A lone tyrosine, set in a helix between a methionine and a pair of glutamates, marked the binding site on the target, a winged helix-turn-helix domain-containing protein from Methanolobus. The binder was a nanobody. All structures were predicted and all outcomes inferred from them; nothing was measured.

Target sequence: MDISIAILKIAMHGAKKTHIVYKANLNSTIADKYISTLEDKKLIERKENIFMTTDKGRMYEETASELMAH

Starting nanobody, numbered sequentially rather than by an antibody scheme: QVQLQESGGGLVQAGGSLRLSCAASGRTFSLRPMGWFRQAPGKEREFVTAISRSGGATNYADSVKGRFTISRDNAKNTAYLQMNSLKPEDTAVYYCAGIARPFLDGSFYYAYWGQGTQVTVSS

Computed backbone of the complex, before any changes:
């Protein structure tokens, strides 16, 4: 499982919460929990209603995805 | 085992530039994300920058954004740190390091370290 990785991928170029919920096949409560954790770790940032994966988040997503592929 | 060796350090006047290299010997450089850390006398080692395995993603400490650029050449098993607009507070021993895995808290485990290269920035 990698809900965090999925959210980071979806938000690479910006995404509203509803888009994250839909694309990651989550419910609103679960999405809020994961998004909040990602914000606390500075892997995703919020501007108004748009979530955007940060540079740190891109590095984390790529590294985790590469290690899982092996 | 992977062994890392930094080079390119030296003495430079404030406002100047240096380019550090981190050469890897061993089979797995191209499979690892890489980072740079620095440690000034009497201070704890601090994160400077990191680059993904592919070079497509980078992360910089706020104190160096806009002045430092990390890059890599996987064919040469080498990572680089271009340091521009250097300040006396950049004076430190600079270490390159290889990432073994990410942690769930968003940080990385750096399993491989070089011996360091001294950078001294005079006013």
């Amino acid at each position: 499982m990698d809900i965090s990785i999925a959210i980071l991928k979806i938000a690479m170029h910006g995404a509203k919460k509803t888009h994250i919920v839909y694309k990651a096949n989550l419910n609103s409560t679960i999405a809020d929990k994961y998004i909040s954790t990602l914000e606390d770790k500075k892997l995703i940032e919020r501007k108004e209603n748009i979530f955007m994966t940060t540079d740190k988040g891109r590095m984390y997503e790529e590294t985790a995805s590469e290690l899982m592929a092996h | 085992q992977v062994q890392l060796q930094e080079s390119g350090g030296g003495l430079v006047q404030a406002g100047g530039s240096l380019r550090l290299s981190c050469a890897a010997s061993g089979r797995t450089f191209s499979l690892r994300p890489m980072g740079w850390f620095r440690q000034a006398p009497g201070k704890e080692r601090e994160f400077v920058t990191a680059i993904s395995r592919s070079g497509g993603a980078t992360n910089y400490a706020d104190s160096v954004k806009g002045r430092f650029t990390i890059s890599r050449d996987n064919a040469k098993n080498t990572a680089y740190l271009q340091m521009n607009s250097l300040k006396p507070e950049d004076t430190a021993v600079y270490y390159c390091a290889g990432i073994a895995r990410p942690f769930l808290d968003g940080s990385f485990y750096y399993a491989y370290w070089g011996q360091g290269t001294q950078v001294t920035v005079s006013s």

In the starting model, that tyrosine, target Y60, met the binder's CDR3: P102 and F108 rested against it, and the F103 backbone hydrogen-bonded to it. CDR2 covered target K56, R58, M59, E62 and E66, while P33 of CDR1 lay against target T63. This design served as the first lead.

## Design 1: S52P

Binder S52, in CDR2, lay against target E62 and hydrogen-bonded to it. Variant S52P had higher predicted affinity than the start and became the current lead. Proline gave up the hydrogen bond but contacted both target M59 and E62. The binder's R53 and S54 backbones gained bonds to target E66, and P33 reached target L67, while G56 lost its bond to target R58 and A57 left target M59. Proline restricts the backbone, and may have set the loop in a shape suited to the glutamates.

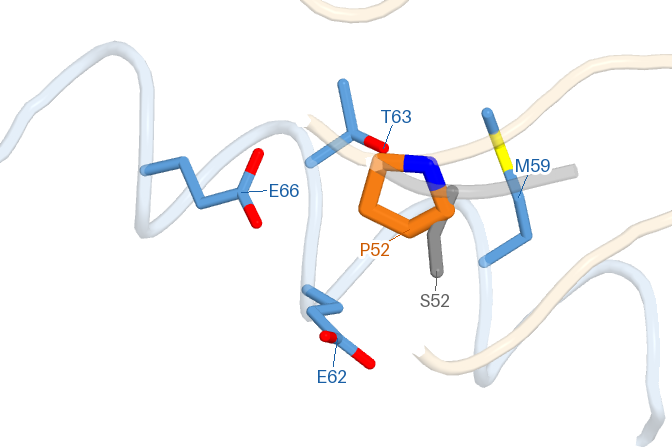
S52P, with the old side chain gray, the new one orange, and target M59, E62, T63 and E66 blue. In every panel, a dashed line is a polar contact in that particular model; only those that persist from model to model count as bonds in the text.

## Design 2: P52K

Lysine replaced the new proline, which sat against target M59 and E62. Swapped into the current lead, P52K was predicted to impair binding severely and was dropped. No reliable pose emerged. Although lysine could complement a glutamate's charge, its long, flexible chain probably fitted poorly so close to the helix.

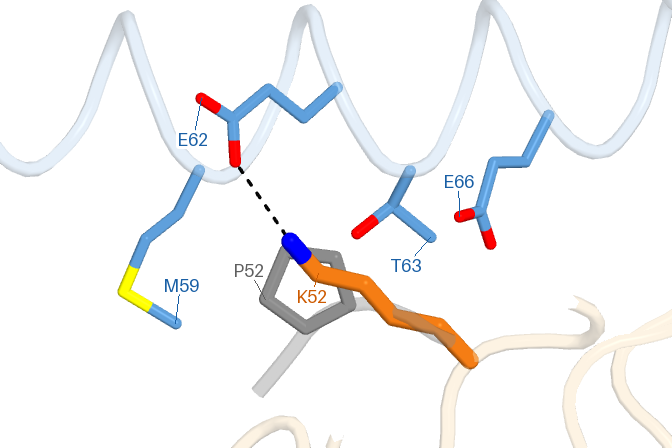
P52K with target M59, E62, T63 and E66.

## Design 3: P102E

Binder P102, in CDR3, nestled against target Y60, A64 and L67. As a result of P102E, predicted affinity fell sharply, so proline stayed. The complex could not be modelled with confidence. Burying a charge against this nonpolar patch was probably costly, and the loop may also have lost rigidity.

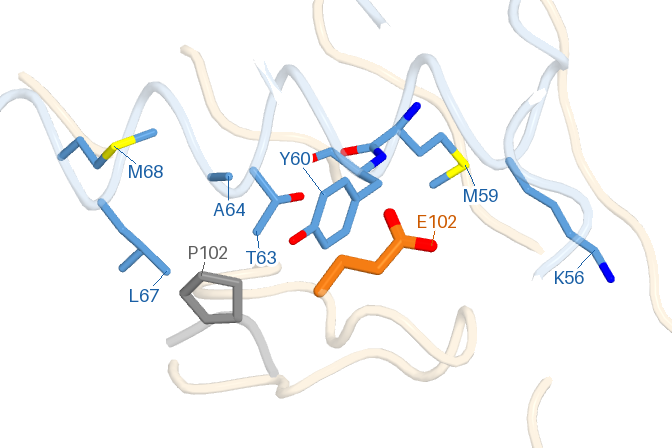
P102E among target residues including Y60, T63, A64 and L67.

## Design 4: P52V

Valine took the place of binder P52 beside target M59 and E62. Variant P52V had far lower predicted affinity than the current lead and was set aside. Its placement was uncertain. Since valine is also compact and nonpolar, proline's advantage seemed to lie in its ring shape or backbone constraint.

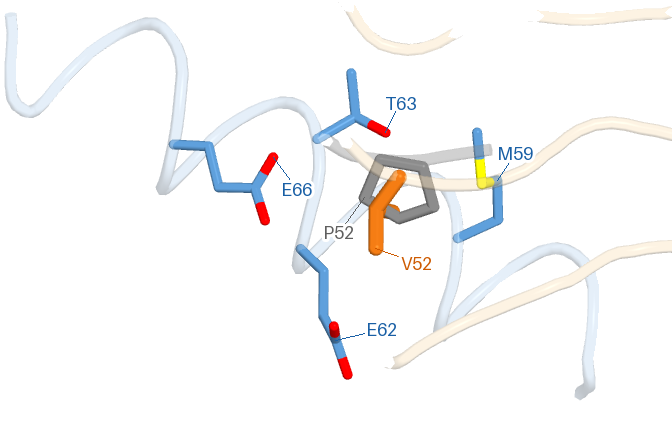
P52V beside target M59, E62, T63 and E66.

## Design 5: R32E

Binder R32, in CDR1, only grazed target L67. Introduced into the current lead, R32E boosted predicted binding and was carried forward. Glutamate made the same marginal contact, so the contacts did not explain the gain. A longer-range effect of reversing the charge was one possibility.

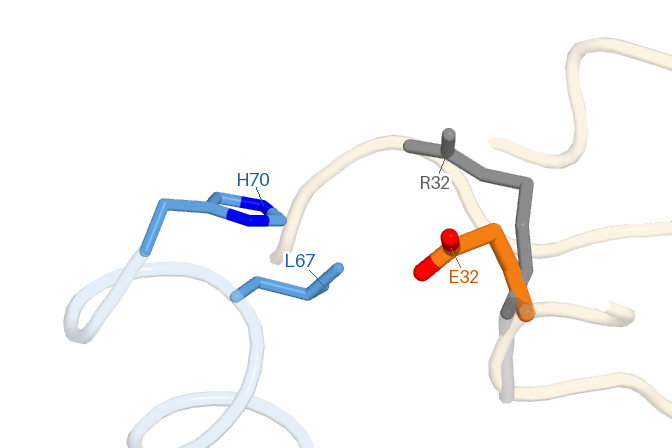
R32E with target L67 and H70.

## Design 6: G56N

Binder G56, in CDR2, brushed target E62. With G56N, predicted affinity held about level, and the lead kept glycine. Asparagine was just as peripheral, while hydrogen bonds from binder S54 to target E66 and from the A57 backbone to target E62 disappeared. The position apparently had room for a side chain but offered this one no partner.

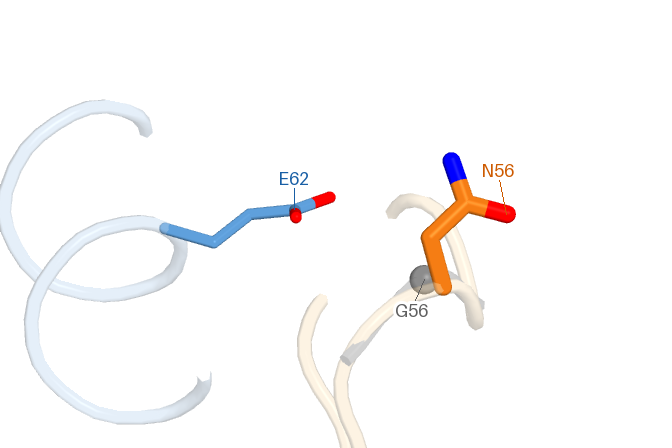
G56N near target E62.

## Design 7: R53E and I99W

Binder R53, in CDR2, lay along target E66 and bonded to it through the backbone; I99, in CDR3, contacted target T63. Variant R53E/I99W had much lower predicted affinity than the current lead and was discarded. It gave no dependable pose. Repulsion between glutamates or crowding by tryptophan could have been responsible, but the pair did not separate these.

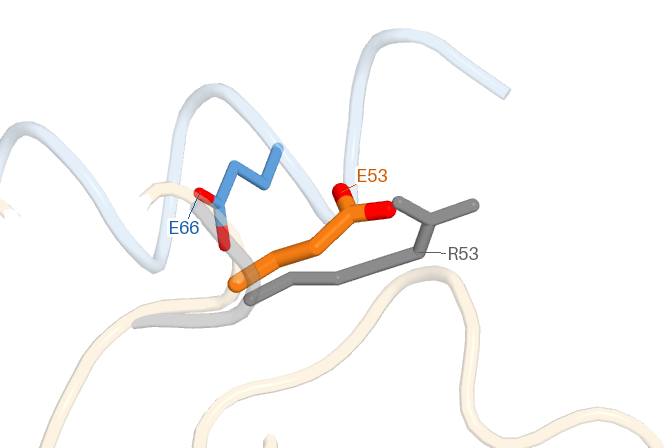
R53E near target E66, with the variant laid onto the earlier design's pose.

## Design 8: F103R and L104I

In CDR3, the F103 backbone bonded to target Y60, and L104 rested on target M1. Placed in the current lead, F103R and L104I greatly impaired predicted binding, and neither was kept. The model settled on no clear arrangement. Arginine may have been unwelcome near the target's lysines, or isoleucine's branching may have disturbed the loop.

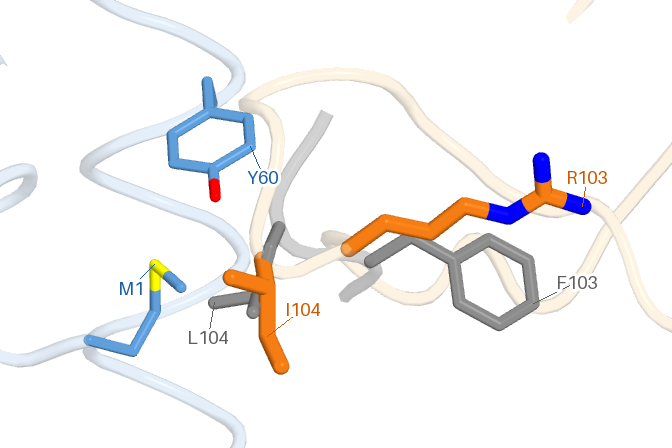
F103R and L104I with target M1 and Y60.

## Design 9: A57Y

Binder A57, in CDR2, touched target R58 and made a backbone hydrogen bond to target E62. As a result of A57Y, predicted affinity decreased, and alanine remained. Tyrosine preserved both interactions and added contact with target M59, so the contacts alone did not explain the loss. Accommodating the ring may have cost more than it returned.

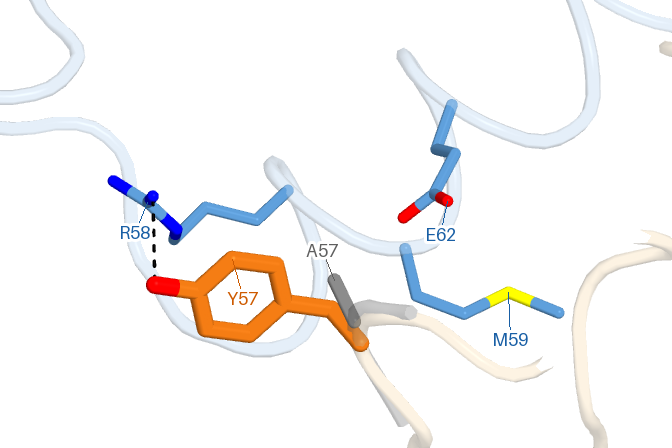
A57Y with target R58, M59 and E62.

## Design 10: I99L

Binder I99, against target T63, became its isomer leucine. Variant I99L had far lower computed affinity than the current lead and was dropped. No trustworthy pose remained. With size and hydrophobicity essentially unchanged, the result suggested that isoleucine's branching close to the backbone mattered for the fit or for supporting CDR3.

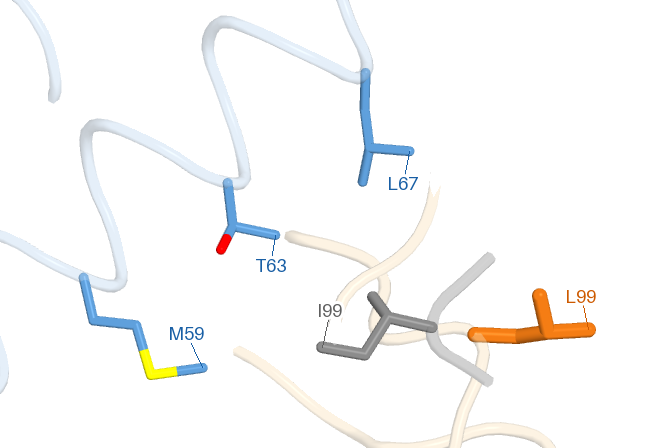
I99L with target M59, T63 and L67.

## Design 11: S54K and T58V

In CDR2, S54 hydrogen-bonded to target E62 and E66, while T58 skimmed target D55 and M59. Swapped into the current lead, S54K and T58V sharply weakened predicted binding and were left behind. The binder could not be placed reliably. Lysine may have crowded the loop's close approach to the glutamates, though losing the threonine hydroxyl could also have contributed.

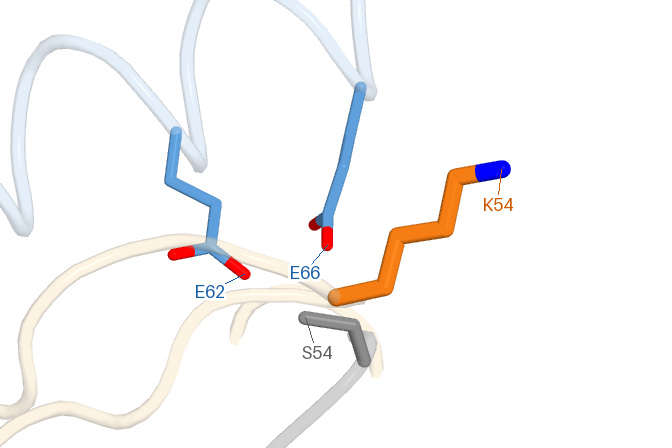
S54K near target E62 and E66, with the variant superposed on the earlier design's pose.

## Design 12: A50H and L104Q

Binder A50, in CDR2, contacted target M59, and L104 contacted target M1. After A50H and L104Q, expected affinity dropped steeply, and the lead stood. There was no credible pose to inspect. Both changes put polar groups where nonpolar ones had met a methionine, and histidine added bulk; either could have spoiled the fit.

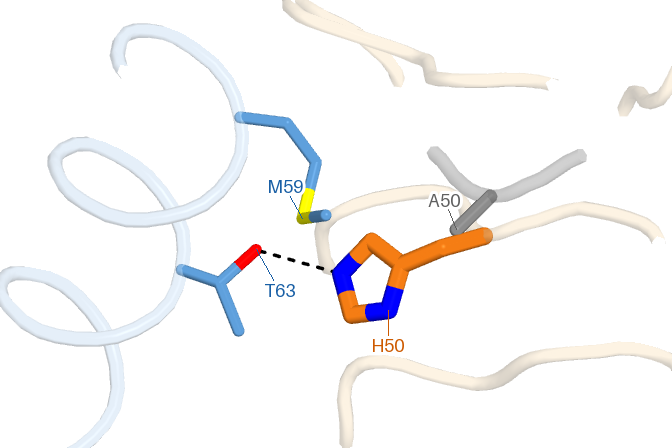
A50H with target M59 and T63.

## Design 13: I99F and D105Q

In CDR3, I99 met target T63 and D105 lay against target K41. Variant I99F/D105Q had much lower predicted affinity than the current lead and was not retained. Its binding geometry was unresolved. Phenylalanine may have been the wrong shape, as leucine seemed to be, but removing a negative charge beside a lysine was another candidate.

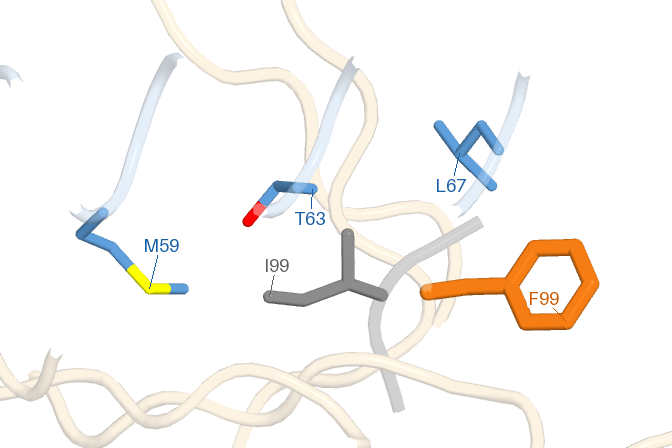
I99F with target M59, T63 and L67.

## Design 14: I99R

Arginine replaced binder I99 at its contact with target T63. In the current lead, I99R heavily impaired modelled binding, so isoleucine stayed. No convincing complex formed in the prediction. A long, charged side chain presumably could not occupy a space that appeared closely matched to isoleucine.

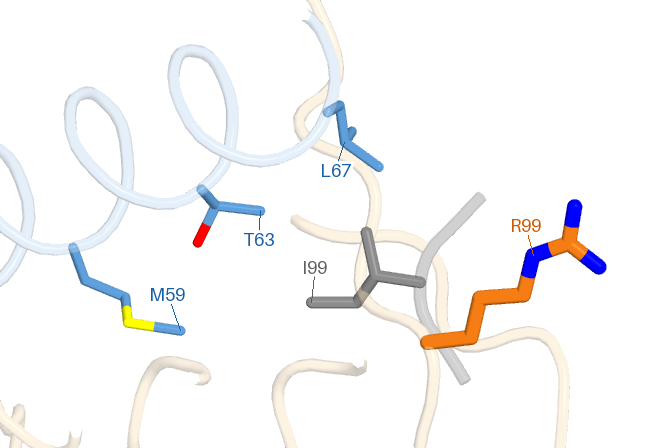
I99R beside target M59, T63 and L67.

## Design 15: N59L and F103E

Binder N59, in CDR2, rested on target K56 and M59, and F103 bonded to target Y60 through its backbone. As a result of N59L and F103E, predicted affinity increased, and both entered the lead. Leucine kept the old contacts and added target D55, while E103 preserved the backbone bond. Binder P102 lost contact with target M1 and L67, and L104 with target M1. Leucine plausibly suited the methionine and the lysine's hydrocarbon stem, although neither change was tested alone.

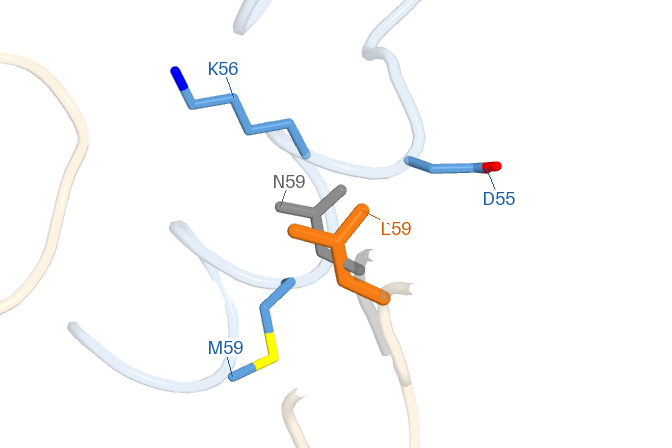
N59L with target D55, K56 and M59.

## Design 16: S54G and E103Y

Binder S54 bonded to target E62 and E66 by its hydroxyl and to E66 by its backbone; E103 held the backbone bond to target Y60. Variant S54G/E103Y had higher predicted affinity and became the current lead. Both backbone bonds survived, though the hydroxyl's were gone. Binder G56 gained a backbone bond to target E62, P102 regained target L67, and R53 lost a bond to the backbone of target E66. Glycine may have let CDR2 settle against the glutamates, or tyrosine may have helped seat CDR3.

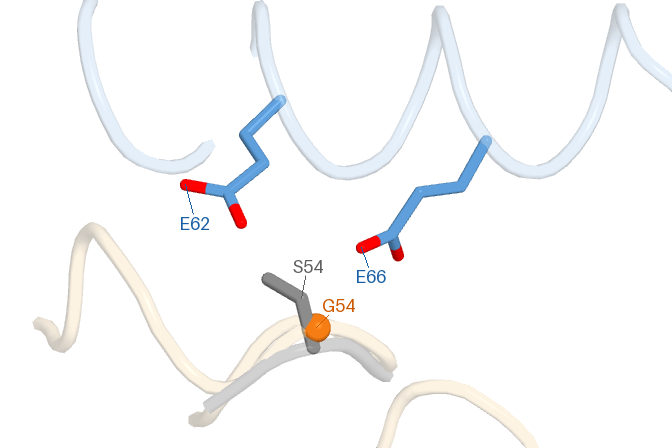
S54G with target E62 and E66.

## Design 17: G106P

Binder G106, in CDR3, made only glancing contact with target K41, L43, K56 and Y60. Swapped into the current lead, G106P was predicted to impair binding drastically and was rejected. The pose became uncertain. Glycine permits backbone angles that proline cannot adopt, and this part of the loop probably needed that freedom or the space.

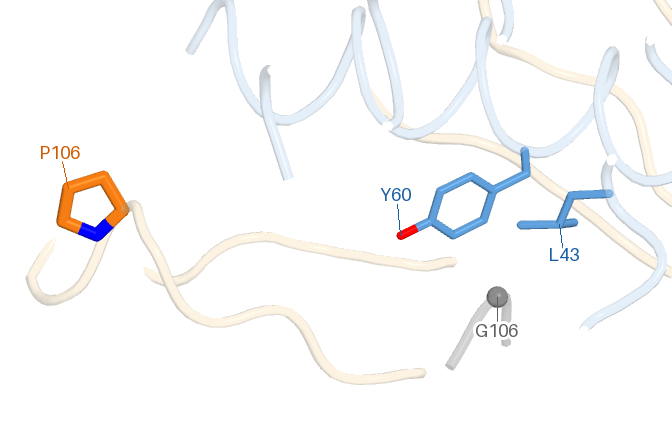
G106P near target L43 and Y60, with the variant overlaid on the earlier design's pose.

## Design 18: E32R and A111T

Binder E32 grazed target L67, while A111, in CDR3, had no consistent target contact. As a result of E32R and A111T, predicted affinity decreased, and neither was adopted. Neither new residue engaged the target steadily, leaving no explanation in the contacts. The direction agreed with design 5's preference for glutamate, though threonine may have contributed.

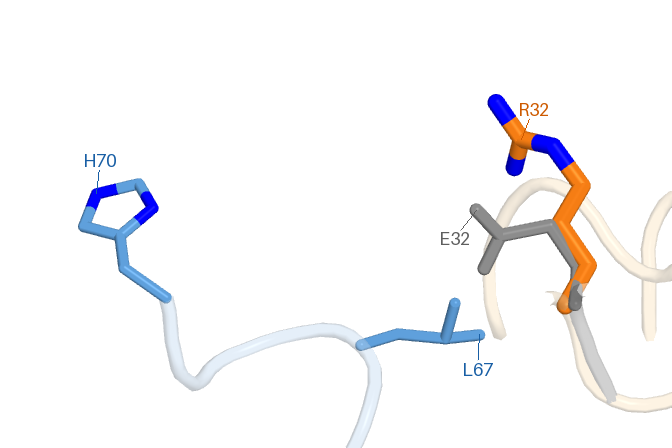
E32R with target L67 and H70.

## Design 19: P52S and D105S

Binder P52 sat against target E62, and D105 against target K41. Variant P52S/D105S had far lower predicted affinity than the current lead and was discarded. It yielded no reliable pose. Restoring serine probably undid the benefit seen in design 1, but serine had supported a pose at the start, so losing the aspartate may have mattered too.

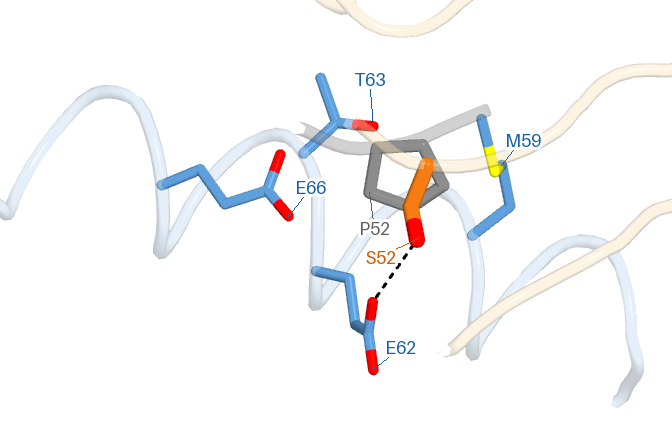
P52S with target M59, E62, T63 and E66.

## The resulting nanobody

Design 16 was the best overall, carrying R32E, S52P, S54G, N59L and F103Y. Its predicted binding was far better than the start's, with moderate confidence in the modelled interface.

Final sequence: QVQLQESGGGLVQAGGSLRLSCAASGRTFSLEPMGWFRQAPGKEREFVTAIPRGGGATLYADSVKGRFTISRDNAKNTAYLQMNSLKPEDTAVYYCAGIARPYLDGSFYYAYWGQGTQVTVSS

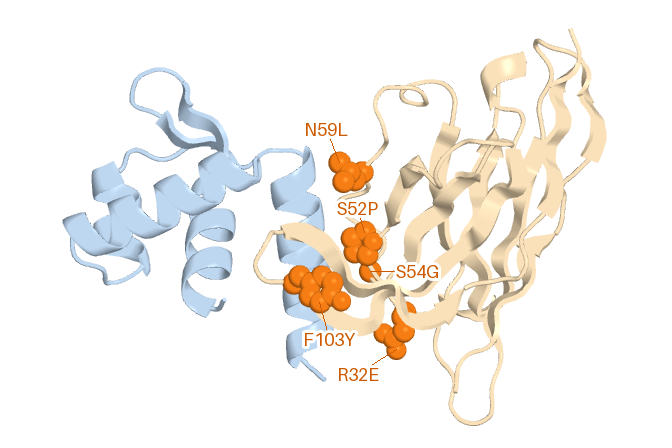
The whole final complex, with the target pale blue, the binder pale orange, and side chains that differ from the start as orange spheres.

## What this target wanted

At target E62 and E66, the predictions favored a compact CDR2 offering backbone hydrogen bonds from binder R53, G54, G56 and A57, with proline at 52 and alanine rather than tyrosine at 57. Nonpolar binder A50 and L59 met target M59.

Across target Y60, T63, A64 and L67, they favored closely fitted nonpolar side chains: isoleucine specifically at binder 99 and proline at 102, alongside the untested P33 and F108. Binder 103 bonded through its backbone, which worked with phenylalanine, glutamate or tyrosine. The best design also kept L104 on target M1 and D105 on target K41, though neither was varied alone. Glutamate was preferred to arginine at binder 32.

The predictions argued against lysine or valine at binder 52, a negative charge at 102, proline in place of G106, and even a conservative replacement of I99.